# A nanobody against an amino-acid acetyltransferase

The binder covered a mixed surface on an amino-acid acetyltransferase from Pseudomonadota: a loop of alanines and proline, neighboring strands and helices, and a rim of polar and charged side chains.

Target sequence: MKLTTVSNKRRLIIEIGYFSLMKRDNSVIGCAALYPYPDEKTAELGCVVVSPEYRKNGLADILLQHIETQARAQGLTQLFCLTTHTSHWFMERGFAPAALSDLPAKKQAFYNAGRRSKPYVKSLN

Starting nanobody: QVQLVESGGGLVQAGGSLRLSCAASGFLGPFRSGYWYRQAPGKEREWVAAIFRDDGGTEYADSVKGRFTISRDNAKNTVYLQMNSLKPEDTAVYYCYVVRGRSYWGQGTQVTVSA

Predicted complex (target, then binder):
Amino acid sequence: MKLTTVSNKRRLIIEIGYFSLMKRDNSVIGCAALYPYPDEKTAELGCVVVSPEYRKNGLADILLQHIETQARAQGLTQLFCLTTHTSHWFMERGFAPAALSDLPAKKQAFYNAGRRSKPYVKSLN
Amino acid sequence: QVQLVESGGGLVQAGGSLRLSCAASGFLGPFRSGYWYRQAPGKEREWVAAIFRDDGGTEYADSVKGRFTISRDNAKNTVYLQMNSLKPEDTAVYYCYVVRGRSYWGQGTQVTVSA
Repeated sequence: MKLTTVSNKRRLIIEIGYFSLMKRDNSVIGCAALYPYPDEKTAELGCVVVSPEYRKNGLADILLQHIETQARAQGLTQLFCLTTHTSHWFMERGFAPAALSDLPAKKQAFYNAGRRSKPYVKSLN
Repeated sequence: QVQLVESGGGLVQAGGSLRLSCAASGFLGPFRSGYWYRQAPGKEREWVAAIFRDDGGTEYADSVKGRFTISRDNAKNTVYLQMNSLKPEDTAVYYCYVVRGRSYWGQGTQVTVSA
């Protein structure tokens, strides 16, 4: 008979398409997304979201670190994100303000003036 | 081959000034936005200043606002960081970072500010 202790369950990160999902006890408790632009060796970091019940446990940082590891494994050298309200969190983690013209050409083609989000970049080197 | 070479670091007393330079070579034309980062011993690398290609606009980390000024000379493909009113907390290796299709780092220059 196999003994399994529920109190020792480990967090799992599962990759599905562009998303990395953090699970605990079969529940999704956080996610983040990575959208690569390989021609420019950069990627967009989409949403970094942690369930409210788990937010003060550093799980958003674990997700970001996982995304950075994934991006480096793909040979990418930079991440960028677009945010309106969470810039301080990203800047504390090595992101810097950027101009929209510093984003991948394909991403620039889909953005117009009048958007409120601002770009931030982080080197993965 | 693209290279970034930082210079101008050194030892300076608190309250002093230094001017860092980052000369870029191997680019065909002007680089995009230029950045300065720094890394103190035992700390993660942190952003210090940015100058944007579009309009020459600048941004600074709160810890250096009013003391540091980033500038660029497009004819020389060079980014500068004028550092005034230096504090011991500014002691770090300073890195130039440039994006042009890809990201590029310099090798770094040491700045040491004695009390």

Numbering runs sequentially along each chain rather than following an antibody scheme. All structures and binding outcomes here were computed, with no experiment behind them. Each step edited the incumbent, the best design so far, and was compared with it.

## The target's proline loop and its flanks

Step 1 made Y35R/Y97V, and predicted affinity worsened. Binder Y35, in CDR1, had rested against target A96 and V121 and hydrogen-bonded to the backbone of P97. Binder Y97, in CDR3, had hydrogen-bonded to target Q78 and leaned on S123. The variant had no reliable pose, perhaps because neither replacement offered both a flat ring and a hydroxyl.

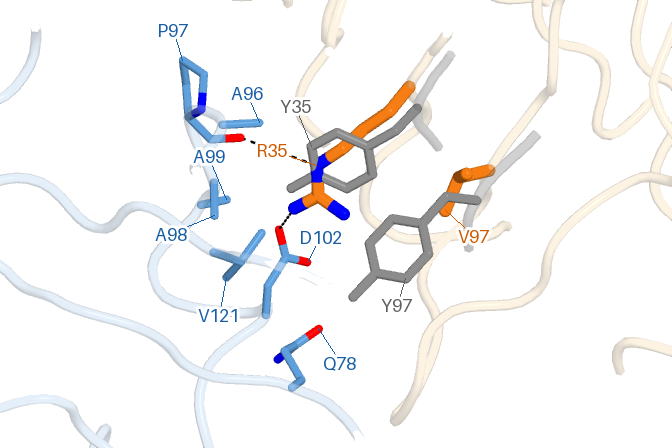
Y35R/Y97V near target Q78, A96, P97 and V121, with old side chains gray, new ones orange and target residues blue. Dashes in these pictures mark polar contacts in a single prediction; the text goes by what most predictions agree on, which may be fewer bonds.

In step 2, the modeled complex suggested that F52W/D54I/S103V greatly loosened binding. In CDR2, F52 had covered target P97, A98 and A99, while D54 hydrogen-bonded to target S101. Binder S103, in CDR3, had bonded to the backbone of target T77. Isoleucine and valine side chains cannot make such bonds, and tryptophan may have crowded the loop.

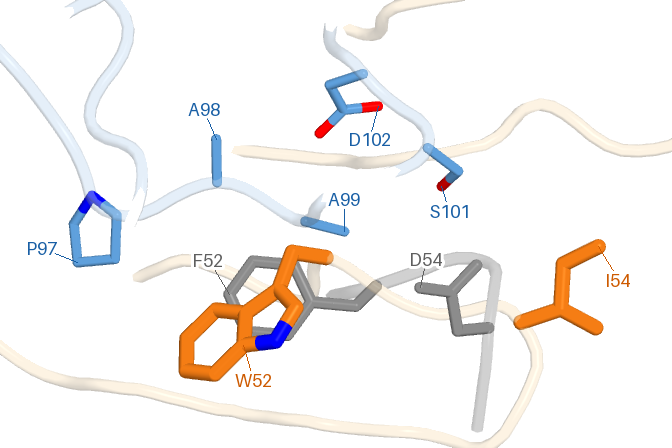
F52W/D54I beside target P97, A98, A99 and S101.

Step 3, Y35S/F52Y/D54F, probably left the binder holding far less tightly, according to the prediction. It removed the ring over target A96 and the carboxylate facing target S101, and added a hydroxyl at position 52. Any of these could explain why no dependable pose emerged.

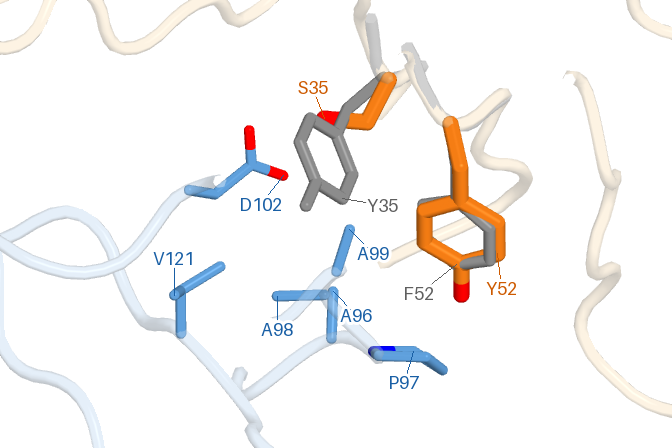
F52Y/Y35S laid onto the earlier design's pose, near target A96 through A99.

With F52Y/S103G applied in step 4, binding was expected to go down sharply. Tyrosine made the ring facing the target's nonpolar loop more polar, while glycine lost the hydroxyl that had been near target T77. Their effects could not be separated.

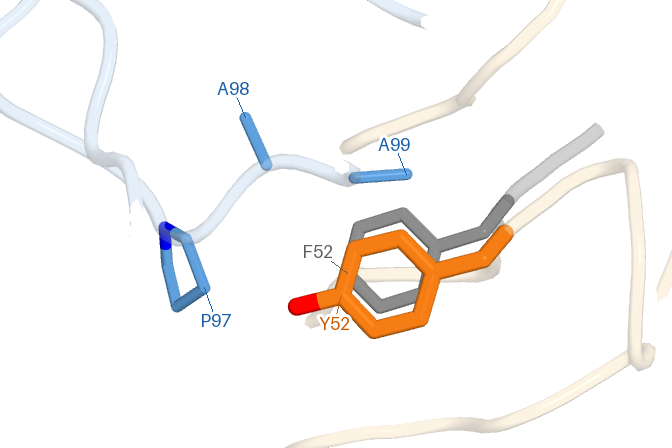
F52Y beside target P97, A98 and A99.

Step 5 made R32W/S33N in CDR1, and predicted affinity fell steeply. Binder R32 had formed a salt bridge with target E40, and S33 a hydrogen bond with target D102. Tryptophan could not keep the charge pairing, and asparagine may have been too large for the serine's place.

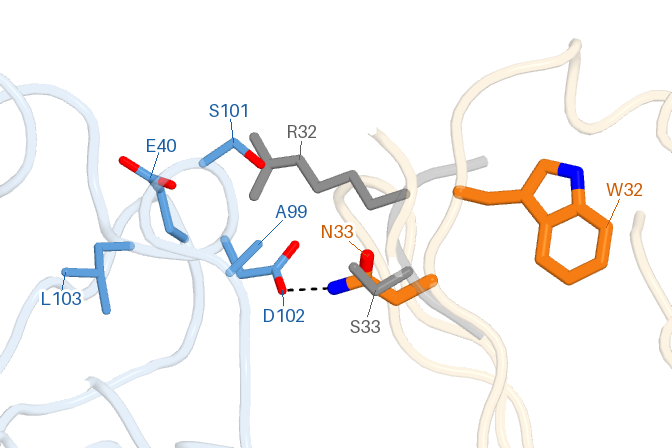
S33N/R32W near target E40, S101 and D102.

Modeling in step 6 suggested that F52H/D54L/Y97S loosened binding. The edits disturbed contacts with the target's proline loop, S101 and Q78 all at once. The variant's placement was uncertain, so no single loss could be blamed.

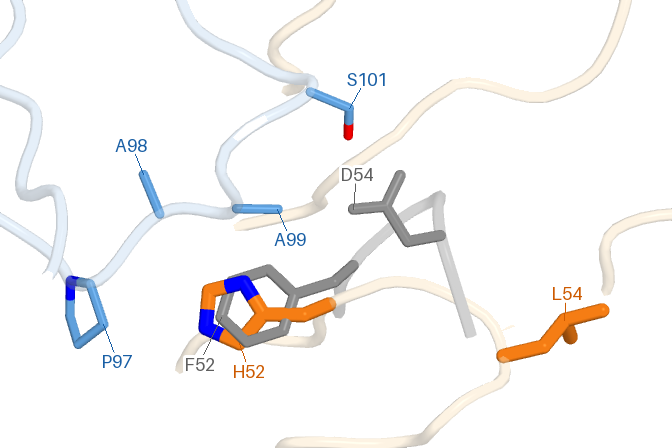
F52H/D54L near target P97, A98, A99 and S101.

## CDR1 side chains

Step 7, S33W alone, probably weakened binding a great deal, by the prediction. A bulky indole replaced the small hydroxyl bonded to target D102, and no convincing pose remained. Together with step 5, this suggested that position 33 had little spare room.

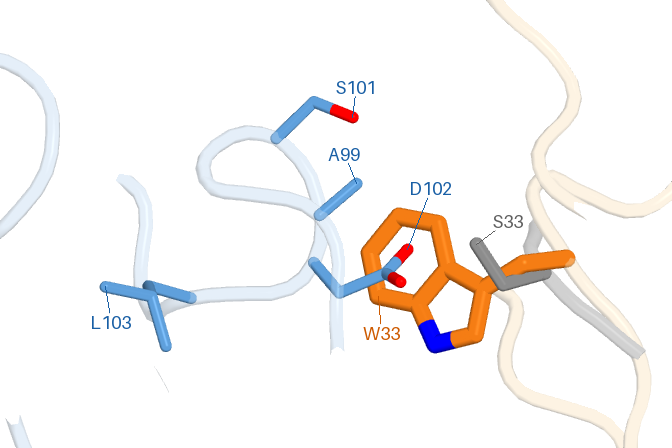
S33W laid onto the earlier design's pose, near target A99, S101, D102 and L103.

When Y35K was applied in step 8, computed binding dropped sharply. A flexible, charged chain was presumably a poor substitute for a ring that covered target A96 and V121 while bonding to the P97 backbone.

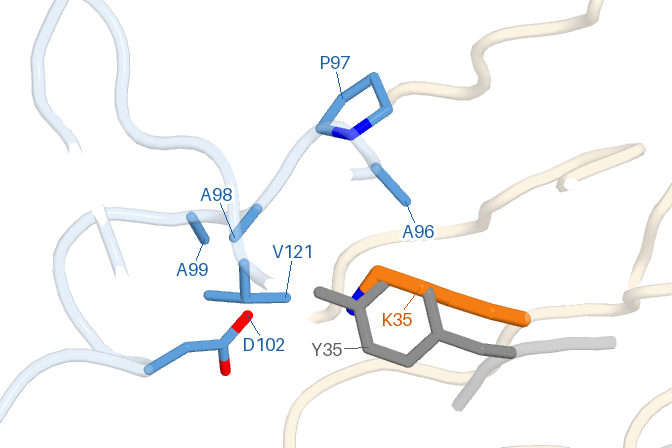
Y35K beside target A96, P97 and V121.

## CDR2, CDR3 and the polar rim

Step 9 made R53I/Y97I/R102Y, and predicted affinity worsened greatly. Binder R53 had only grazed target S101, and binder R102 had only brushed target K41. Losing the bond from Y97 to target Q78 seemed the likelier cause, though the variant gave no trustworthy pose to check.

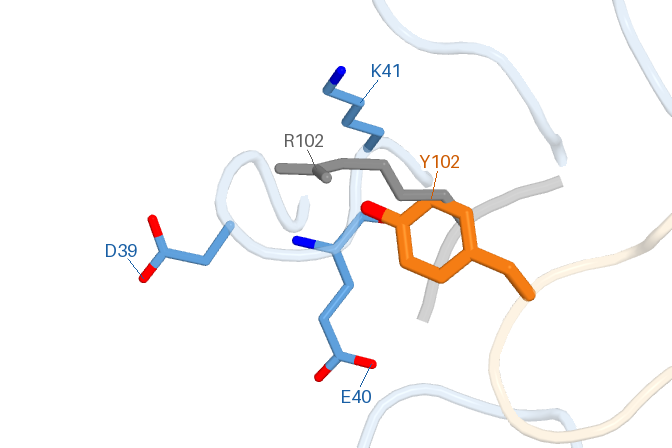
R102Y near target D39, E40 and K41.

The step 10 model suggested that F52Y/R53Q/G101I loosened binding severely. Binder R53 and G101 had made only glancing contact with target S101 and E40, respectively. The new hydroxyl over the proline loop may have mattered, or isoleucine may have restricted a CDR3 bend that glycine allowed.

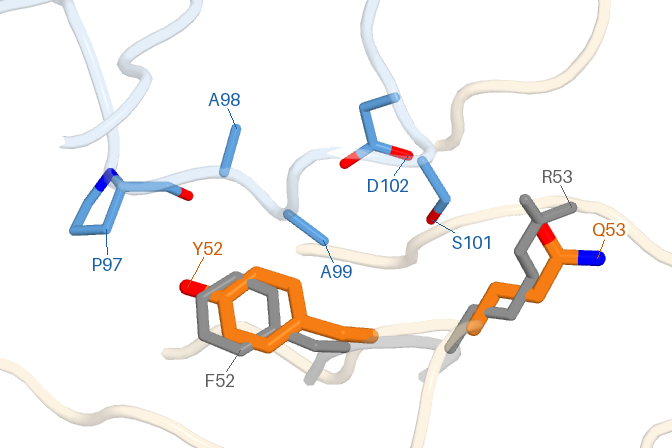
F52Y/R53Q near target P97, A98, A99 and S101.

Step 11, E59L in CDR2, probably left the binder far weaker, as computed. The glutamate had lain against target P97. Leucine might seem a natural partner for proline, yet the variant could not be placed reliably. The contacts did not explain this.

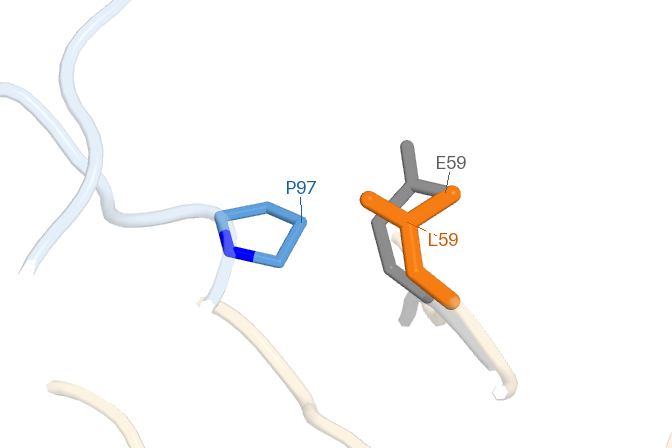
E59L beside target P97.

With R102W applied in step 12, binding was predicted to go up. The arginine had brushed target K41, whereas the tryptophan brushed target T77. Removing a positive charge near a lysine may have helped, but such light contacts explained little. This variant became the incumbent.

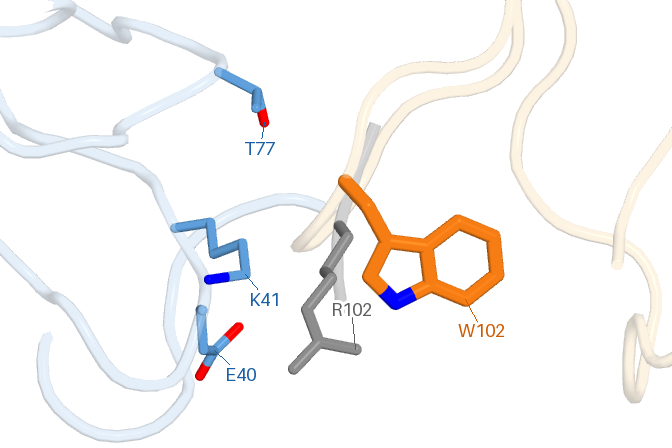
R102W near target E40, K41 and T77.

## Around target Q78, D102 and V121

Step 13 made V99E in CDR3, and predicted affinity worsened dramatically. In the incumbent, binder V99 lightly touched target Q78 and D102. Glutamate would have put a negative charge near that aspartate, a plausible reason why no credible pose was found.

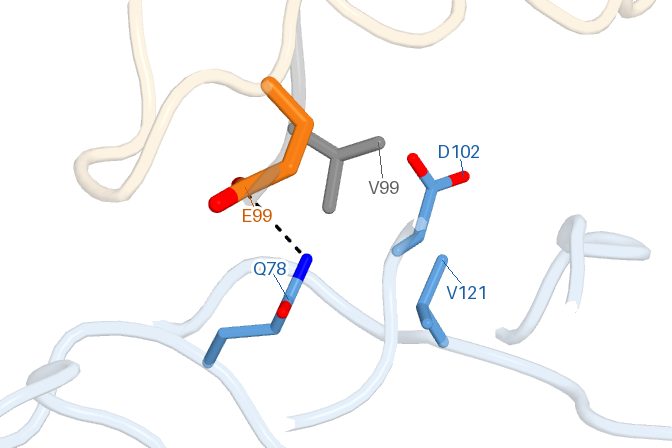
V99E near target Q78, D102 and V121.

In step 14, modeling suggested that Y35M made binding much looser. The incumbent's tyrosine sat against target A96 and P97 and still bonded to the P97 backbone. Methionine kept hydrophobic bulk but, like every replacement tried here, lacked the ring-mounted hydroxyl that this spot appeared to need.

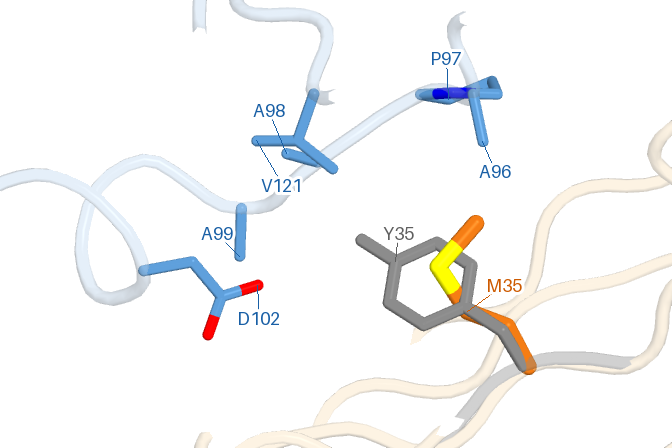
Y35M laid onto the earlier design's pose, near target A96, P97 and V121.

Step 15, R100K/S103G, probably cost the binder much of its predicted grip. Binder R100 had just skimmed target E40, and lysine preserved its charge. As in step 4, glycine removed the serine that bonded to the target T77 backbone, making it a suspect, though it was never tested alone.

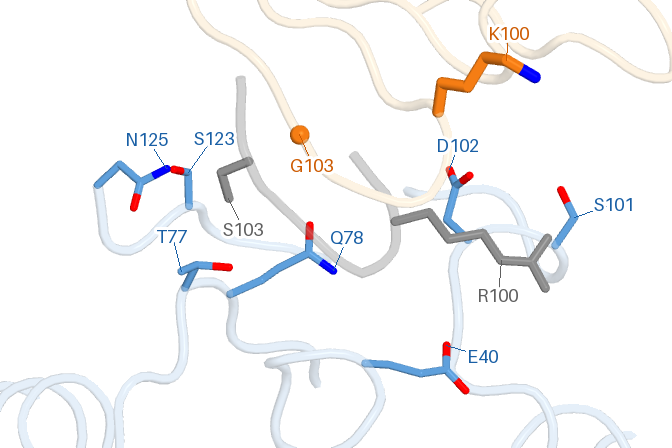
S103G/R100K near target E40, T77 and Q78.

When R32N/D54E/V99I was applied in step 16, computed binding rose sharply. Binder R32 had by then no steady target contact, whereas N32 hydrogen-bonded to the backbone of target S101. E54 kept the bond that D54 had made to that serine. The larger I99 settled against target D102, which valine had only grazed.

Hydrogen bonds also appeared elsewhere: from the binder's S33 backbone to target D102, from framework R45 to the target N125 backbone, and from binder W102 to the target D39 backbone. The whole interface may have seated more snugly, but no edit could be credited alone. All three were carried into the new incumbent.

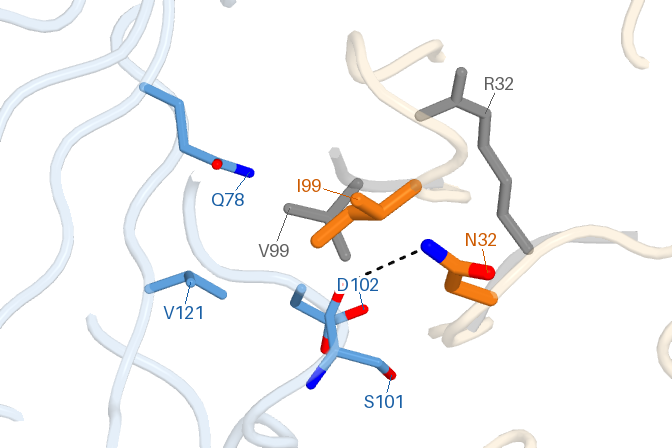
V99I/R32N near target Q78, S101, D102 and V121.

Step 17 made G101S/W102Q, and predicted affinity improved. Binder S101 only skimmed target E40, as the glycine had. Binder Q102 lay against target E40 and K41, like the tryptophan, but lacked its bond to D39. Meanwhile, binder I99 gained contact with target V121. A neutral, polar glutamine may have suited the charged rim, though the two edits were not separated. Both were kept.

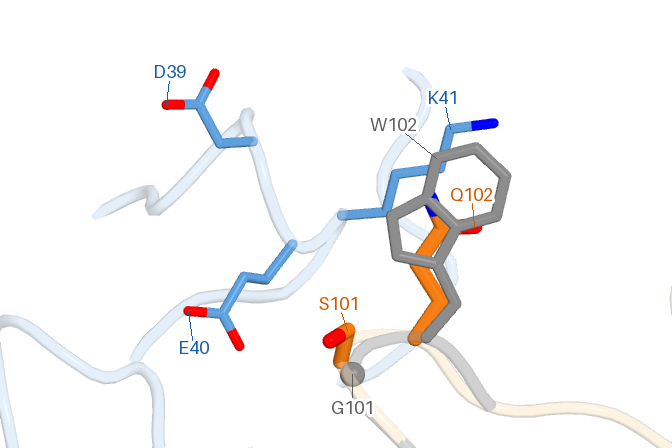
W102Q/G101S beside target D39, E40 and K41.

## What this target wants

The best design overall came from step 17. It carried R32N/D54E/V99I/G101S/R102Q, had a confidently modeled interface and was predicted to bind far better than the starting nanobody.

Final sequence: QVQLVESGGGLVQAGGSLRLSCAASGFLGPFNSGYWYRQAPGKEREWVAAIFREDGGTEYADSVKGRFTISRDNAKNTVYLQMNSLKPEDTAVYYCYVIRSQSYWGQGTQVTVSA

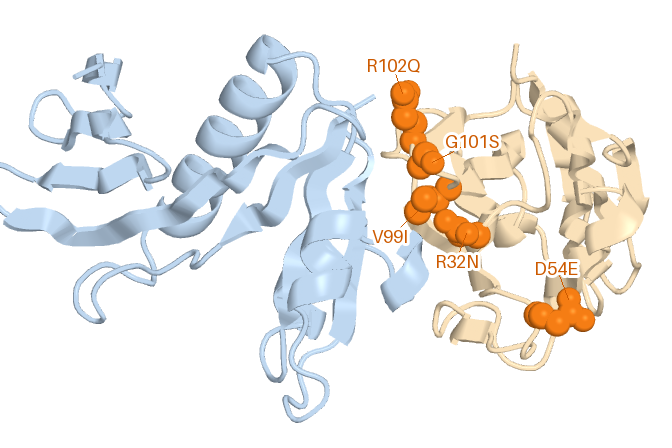
The whole final complex, with the target pale blue, the binder pale orange and side chains that differ from the start as orange spheres.

The predictions favored an aromatic cover for the target's proline loop, supplied by binder Y35, F52 and framework W47, with E59 alongside. Binder Y97 and framework W105 held the target's strands at Q78 and S123. Single edits supported keeping Y35, E59 and the small S33 facing target D102. The case for F52, Y97 and S103 rested only on combined edits, while W47 and W105 were never varied.

Around the rim, the favored binder had asparagine at 32 to reach the target S101 backbone, an acidic residue at 54, a branched hydrophobic side chain at 99 and a neutral one at 102, beside target E40 and K41. The predictions argued against bulk at binder position 33, losing the tyrosine at 35, leucine at 59 and a negative charge at 99. Every improved design kept the central aromatics and changed the residues around them.